User: The target is bS6, a protein of the small ribosomal subunit, from a Chloroflexota bacterium. The binder is a nanobody, numbered sequentially along its chain.

Target sequence: MRDYELVLLVSPQVADEDVPGVMAKVTEYVADRGGEVGKVNPWGRRRLAYHIDDFEEATYVQANFKLDPEHTKQLVANLEISEDVIRHLLVKIDS

Starting nanobody: QVQLVESGGGLVQAGGSLRLSCAASGRTFLIDADAWFRQAPGKEREFVAAVIDDDITLYADSVKGRFTISRDNAKNTVFLQMNSLKPEDTAVYYCAAALGGSGVFITDDDVYWGQGTQVTVSS

Co-folded model of the target and the binder:
Amino acid sequence: MRDYELVLLVSPQVADEDVPGVMAKVTEYVADRGGEVGKVNPWGRRRLAYHIDDFEEATYVQANFKLDPEHTKQLVANLEISEDVIRHLLVKIDS
Amino acid sequence: QVQLVESGGGLVQAGGSLRLSCAASGRTFLIDADAWFRQAPGKEREFVAAVIDDDITLYADSVKGRFTISRDNAKNTVFLQMNSLKPEDTAVYYCAAALGGSGVFITDDDVYWGQGTQVTVSS
């Protein structure tokens, strides 16, 4: 398993009370694949430095997790088709 | 084709500072995430810092508080300000840009890489 860090930029059209559910899809995927979910940190709504799809803000959520590298491509694919996630940053943080 | 060119490396004494620059060409990555990685001799390439948009930054624990990543979108340039340098920061530093509109830095196939710039920190 490897260590990863994920930041999601969640659409501002998603209500604040629904944002944990957006990250929960990721953490449930990780757990279902035998990974380990670490800390999940909501960062709140923030103004974007430049607009994404005409949005001026996004809701940021950060998480750390361990996952076998073989499951990362499907995780990325799931994020890319999500209508609630407007951007993501996924980094392998261990070497 | 996206091309990345690093500059600003060199020899510096411990406690010193360097500022790395990464000039990009190819014009399609302005909305992509950018990162810095480094590789010391005999070690695997390791993550240093990443930025998506001007507000989202991540840092390796070993550099937090000492290094700052920034981006100038108008000039297609990414910077790494390195302060309080230590001998263990000695490495070749690589600029990286993620493919597509999202910031994925998990395999070499996801990423455009620069040629690297040497940073040597003497004790």

Where is the site?

Expert: Mainly on the target's strands, including Val7, Tyr60 and Arg87 to Lys92, flanked by a helix bearing Val76 and a loop around Ala49. All structures and outcomes here are computed, not measured. Each step mutates the binder and is compared with the baseline, the best design so far.

User: How do the predictions rate Asp53Asn + Leu58Phe?

Expert: They hurt badly. In CDR2, Asp53 grazes the target's loop, while Leu58 packs on target Glu5, Val7 and Leu89. The variant has no reliable pose. Phenylalanine may crowd the strands, but neither mutation is tested alone.

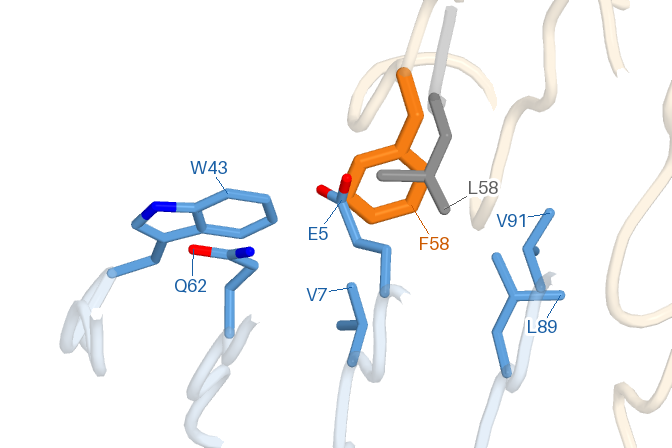
Leu58Phe near target Glu5, Val7 and Leu89, with the old side chain gray, the new one orange and target residues blue. These views use one predicted model apiece and draw its polar contacts as dashes; some don't hold up in repeat predictions, and the text doesn't count them.

User: Is predicted binding lower or higher after Asp54Gly?

Expert: Lower. Asp54 only brushes target Ala49, yet with glycine the placement becomes uncertain. Extra flexibility may unsettle CDR2.

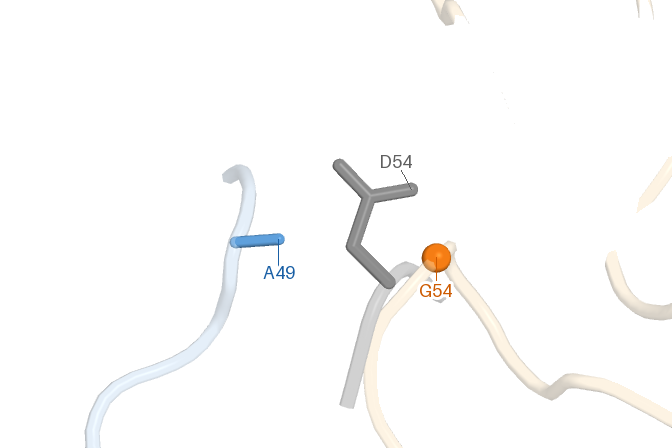
Asp54Gly beside target Ala49.

User: Does Ala33Trp tighten or loosen the modelled complex?

Expert: It loosens it. Ala33, in CDR1, has no lasting target contact, and the variant finds no convincing fit. Perhaps tryptophan needs too much room.

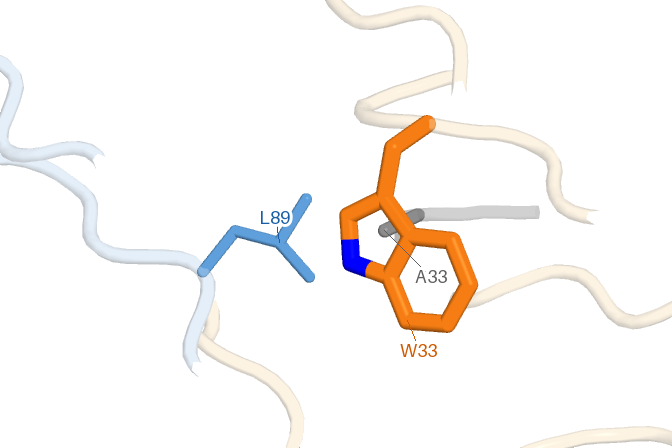
Ala33Trp near target Leu89.

User: Would Asp55Glu + Gly101Asn disrupt predicted binding?

Expert: No, it looks undisturbed. Asp55 skims target Arg47 and Tyr60, whereas the longer Glu55 packs on target Ala49 and hydrogen-bonds to its backbone. In CDR3, position 101 goes from grazing target Arg87 to a backbone hydrogen bond with it. These additions bring no net gain.

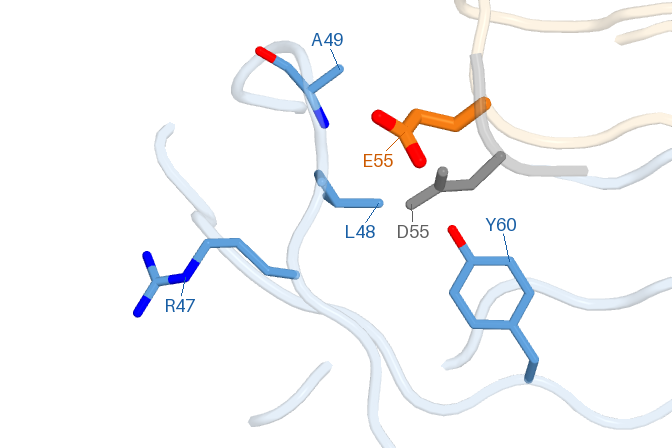
Asp55Glu near target Arg47, Ala49 and Tyr60.

User: What is the computed verdict on Asp54Pro + Thr107Ser?

Expert: The pair helps and becomes the baseline. Where Asp54 brushed target Ala49, proline packs on target Ile52. Position 107, in CDR3, makes no persistent contact either way. A rigid, nonpolar ring plausibly suits CDR2, consistent with glycine's setback, but serine may contribute too.

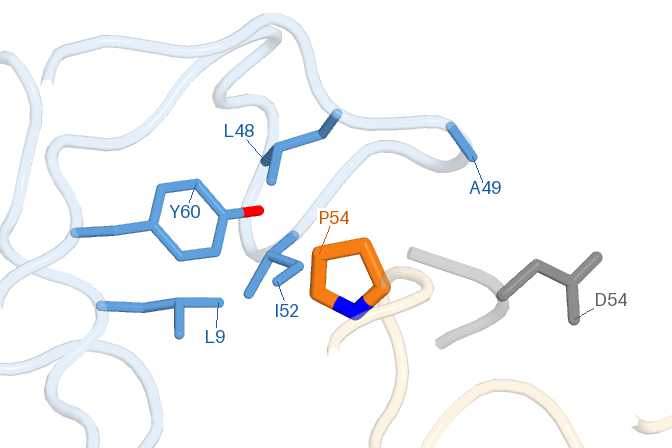
Asp54Pro near target Ala49 and Ile52, with the old binder laid onto the new pose.

User: Is expected binding lower or higher after Ala50Leu + Val104Leu?

Expert: Much lower. In CDR2, Ala50 rests on target Leu89, but Leu50 merely skims target Val91. In CDR3, Leu104 keeps target Val76 and adds Leu90. The pose shifts, and despite new contacts elsewhere, binder Leu58 and Phe105 leave target Leu89, and Phe105 loses its backbone bond to target Lys92. Added bulk at either position could be responsible.

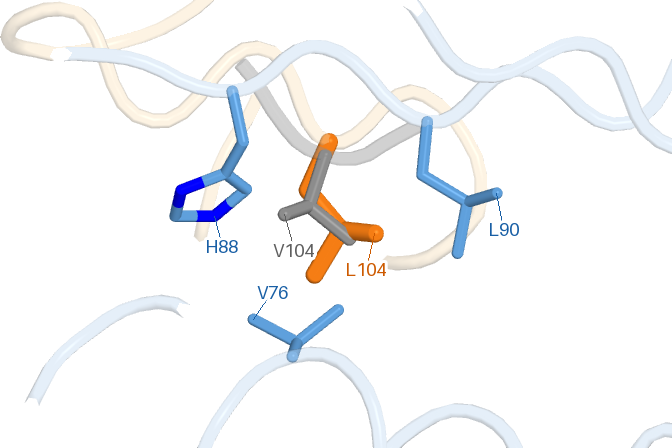
Val104Leu near target Val76, His88 and Leu90.

User: Does Val104Thr tighten or loosen the predicted complex?

Expert: Neither. The similarly sized threonine trades packing on target Val76 for a hydrogen bond to target His88, while binder Ile106 gains target Thr72. The exchange appears even.

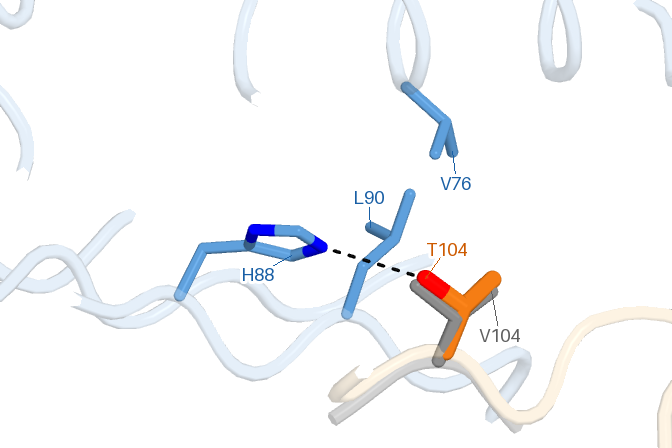
Val104Thr near target Val76 and His88.

User: Would Gly103Asp + Phe105Ile disrupt modelled binding?

Expert: Yes, severely. These CDR3 residues pair with a target strand through backbone hydrogen bonds, Gly103 to His88 and Leu90, and Phe105 to Leu90 and Lys92. Phe105 also covers target Leu89 and Val91. No dependable pose remains, and either change might upset the pairing.

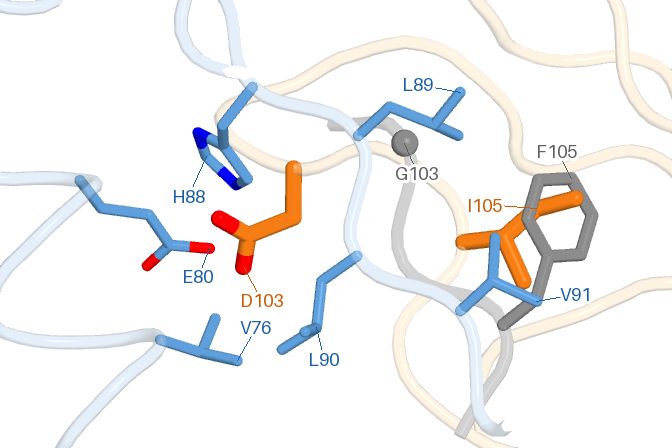
Gly103Asp + Phe105Ile near target His88 to Val91, with the variant laid onto the earlier pose.

User: How does Phe105Leu rate in the predictions?

Expert: It hurts greatly, leaving the binder's position unresolved. Leucine is hydrophobic too, so covering target Leu89 and Val91 probably takes the broad, flat ring.

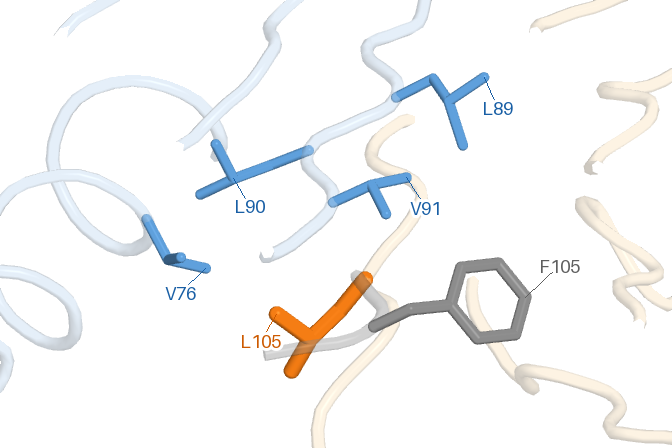
Phe105Leu near target Leu89 and Val91, with the variant laid onto the earlier pose.

User: Is computed binding lower or higher after Gly103Leu?

Expert: Far lower. Leucine keeps glycine's backbone bonds and adds packing on target Leu89. However, binder Ala50 loses that same residue, and Phe105 loses its bond to target Lys92. A side chain here seems to displace its neighbours.

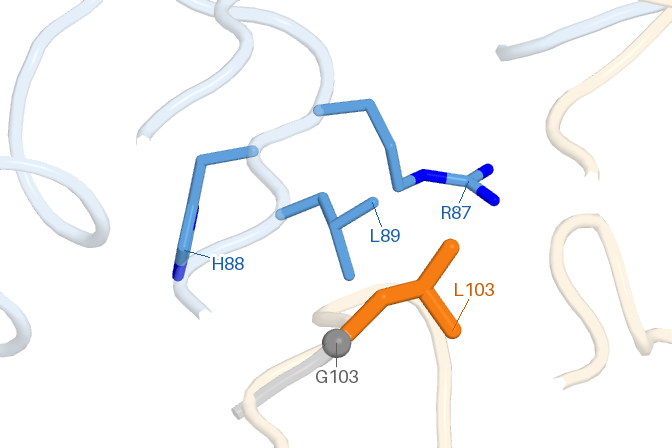
Gly103Leu near target Arg87, His88 and Leu89.

User: In the model, does Ile52Met tighten or loosen the complex?

Expert: It tightens it, giving a new baseline. The binder's Ile52, in CDR2, packs on target Leu89. Methionine also reaches target His88, and binder Asp55 gains a hydrogen bond to target Tyr60. An unbranched, flexible chain may follow the strand more closely.

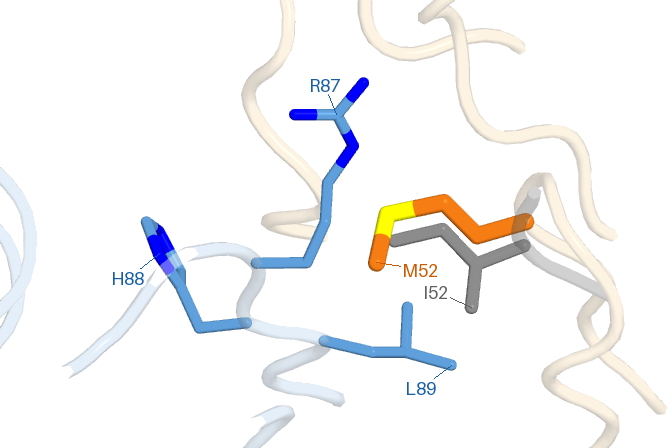
Ile52Met near target Arg87, His88 and Leu89.

User: Would Ile56Val disrupt predicted binding?

Expert: No, it enhances it and is carried forward. This CDR2 position keeps target Val7 and Tyr60 but gives up Leu9, while binder Asp55 now packs on Tyr60 too. The shorter side chain may let the loop settle closer.

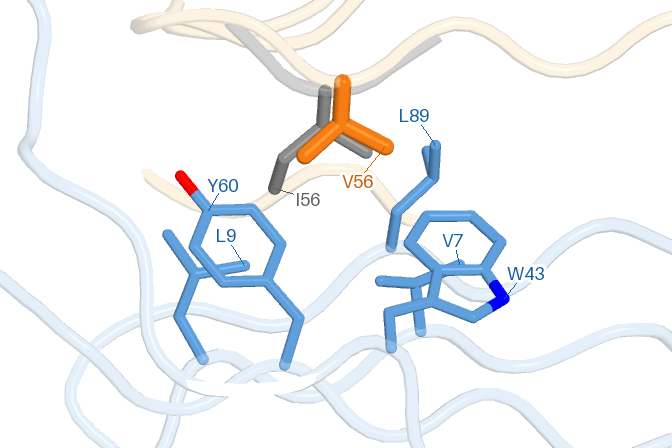
Ile56Val near target Val7, Leu9 and Tyr60.

User: What is the predicted effect of Asp55Tyr + Ile106Leu?

Expert: They hurt considerably. Tyr55 replaces aspartate's hydrogen bond and packing on target Tyr60 with glancing contacts. In CDR3, Leu106 keeps target Tyr4 and Leu90 but loses Thr72. CDR1 gains backbone bonds, while binder Ala50 leaves target Leu89. The blame cannot be divided between the mutations.

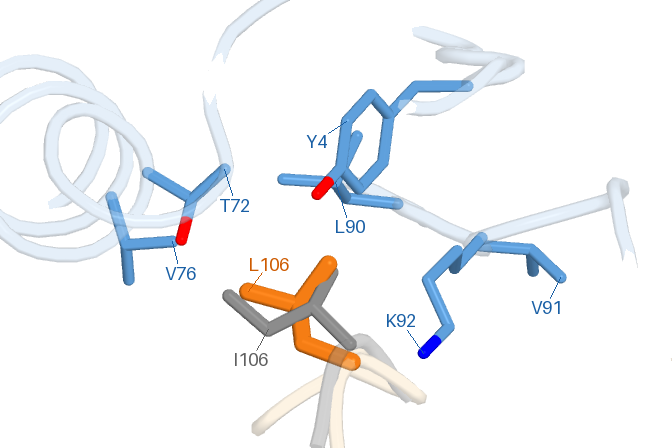
Ile106Leu near target Tyr4, Thr72 and Leu90.

User: Is modelled binding lower or higher after Ile106Val?

Expert: Essentially the same. Valine holds target Tyr4 and Leu90 and swaps Thr72 for Val91, so a smaller branched residue seems sufficient. Binder Ala50 again leaves target Leu89, suggesting that this loss alone is tolerable.

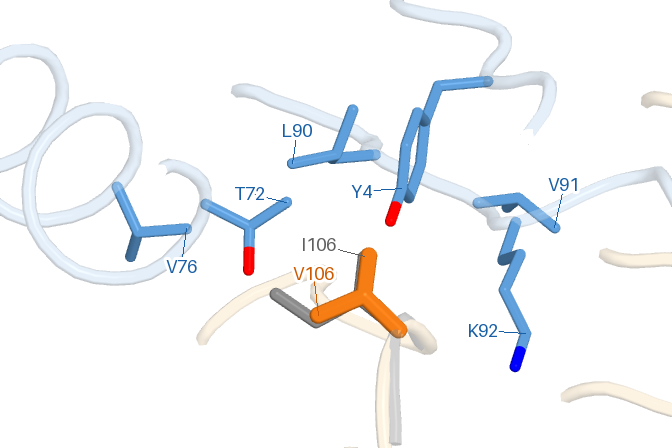
Ile106Val near target Tyr4, Leu90 and Val91.

User: Does Asp109Glu tighten or loosen the computed complex?

Expert: Neither. Asp109, in CDR3, has no regular partner, while the longer glutamate forms a salt bridge with target Lys73. Binder Met52 loses a contact with target Arg87, which may offset the gain.

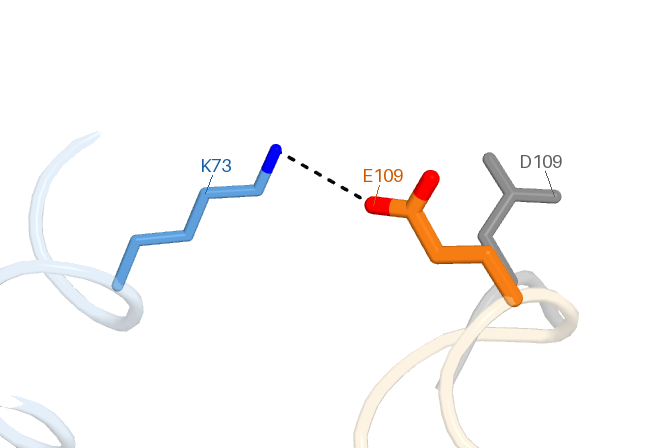
Asp109Glu beside target Lys73.

User: Would Ser102Gly be expected to disrupt binding?

Expert: No, it looks unaffected. Ser102, in CDR3, hydrogen-bonds to and packs on target His88, which glycine hardly reaches. Binder Met52 also slips off target Arg87. These contacts appear dispensable.

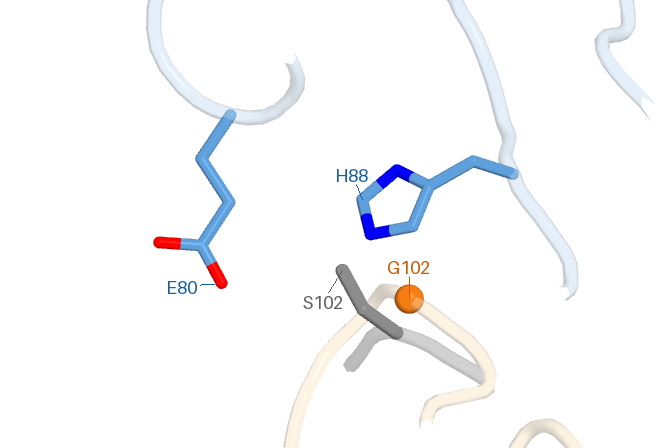
Ser102Gly near target Glu80 and His88.

User: How does the model rate Val56Phe?

Expert: It hurts. The ring keeps target Val7 and Tyr60 and adds Trp43 and Leu89, but binder Asp55 loses its hydrogen bond and packing on Tyr60, and Met52 leaves target Arg87. As with isoleucine, extra bulk may hold CDR2 away.

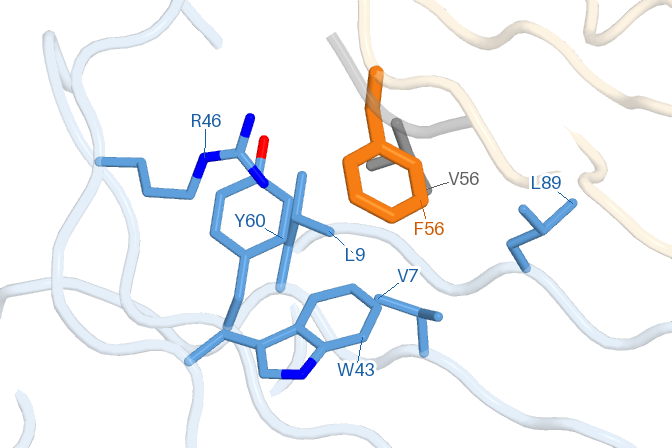
Val56Phe near target Val7, Trp43, Tyr60 and Leu89.

User: Is predicted binding lower or higher after Leu58Lys?

Expert: Much lower. Lysine forms a salt bridge with target Glu5 but abandons target Val7 and Leu89. Despite some new packing elsewhere, framework Glu44 and Phe47 lose target Ser95 and Ile93, and Asp55 loses its bond to target Tyr60. A charge pair apparently cannot replace hydrophobic packing here.

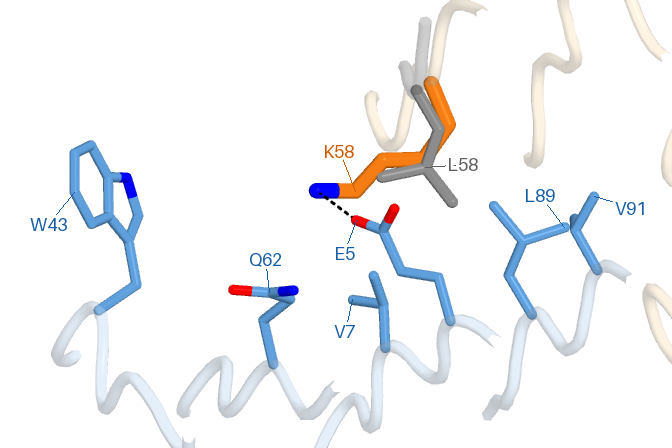
Leu58Lys near target Glu5, Val7 and Leu89.

User: Does Asp34Met tighten or loosen the modelled complex?

Expert: Neither. This CDR1 position makes no sustained target contact with either residue, which probably explains the indifference.

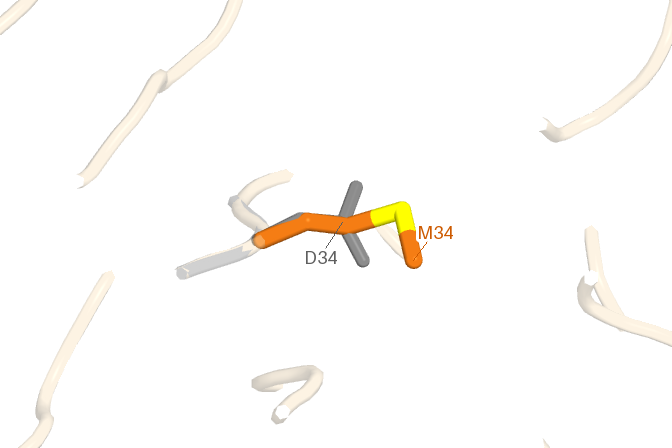
Asp34Met, with no target residue close enough to be drawn.

User: Which design is best overall?

Expert: The one carrying Ile52Met + Asp54Pro + Ile56Val + Thr107Ser. It is predicted to be far better than the start, with a confidently modelled interface.

Its sequence is: QVQLVESGGGLVQAGGSLRLSCAASGRTFLIDADAWFRQAPGKEREFVAAVMDPDVTLYADSVKGRFTISRDNAKNTVFLQMNSLKPEDTAVYYCAAALGGSGVFISDDDVYWGQGTQVTVSS

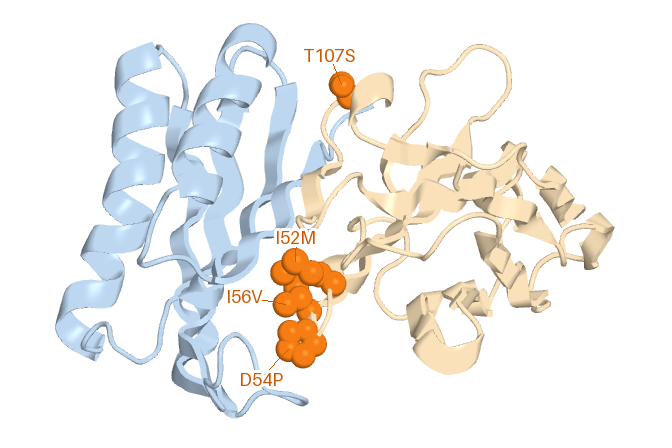
The whole final complex, with the target pale blue, the binder pale orange and side chains that differ from the start as orange spheres.

User: What does this target want from a binder?

Expert: The predictions favor a CDR3 that pairs its backbone with the target's His88 to Lys92 strand, using glycine at 103 and phenylalanine at 105. Valine or threonine suits 104, and isoleucine or valine suits 106.

In CDR2, they favor closely fitted nonpolar residues: methionine at 52 along target Arg87 to Leu89, valine at 56 against target Val7 and Tyr60, and leucine at 58 over target Val7 and Leu89. The best design also has a small Ala50, Pro54 against the target's loop and Asp55 bonded to target Tyr60, though none is tested in isolation, and framework Phe47 on target Val91 and Ile93.

They disfavor bulk at binder positions 33, 56 and 103, glycine at 54, lysine at 58 and loss of the ring at 105. Extra polar contacts at the edges bring no clear predicted gain, and new contacts do not pay when they displace the central packing.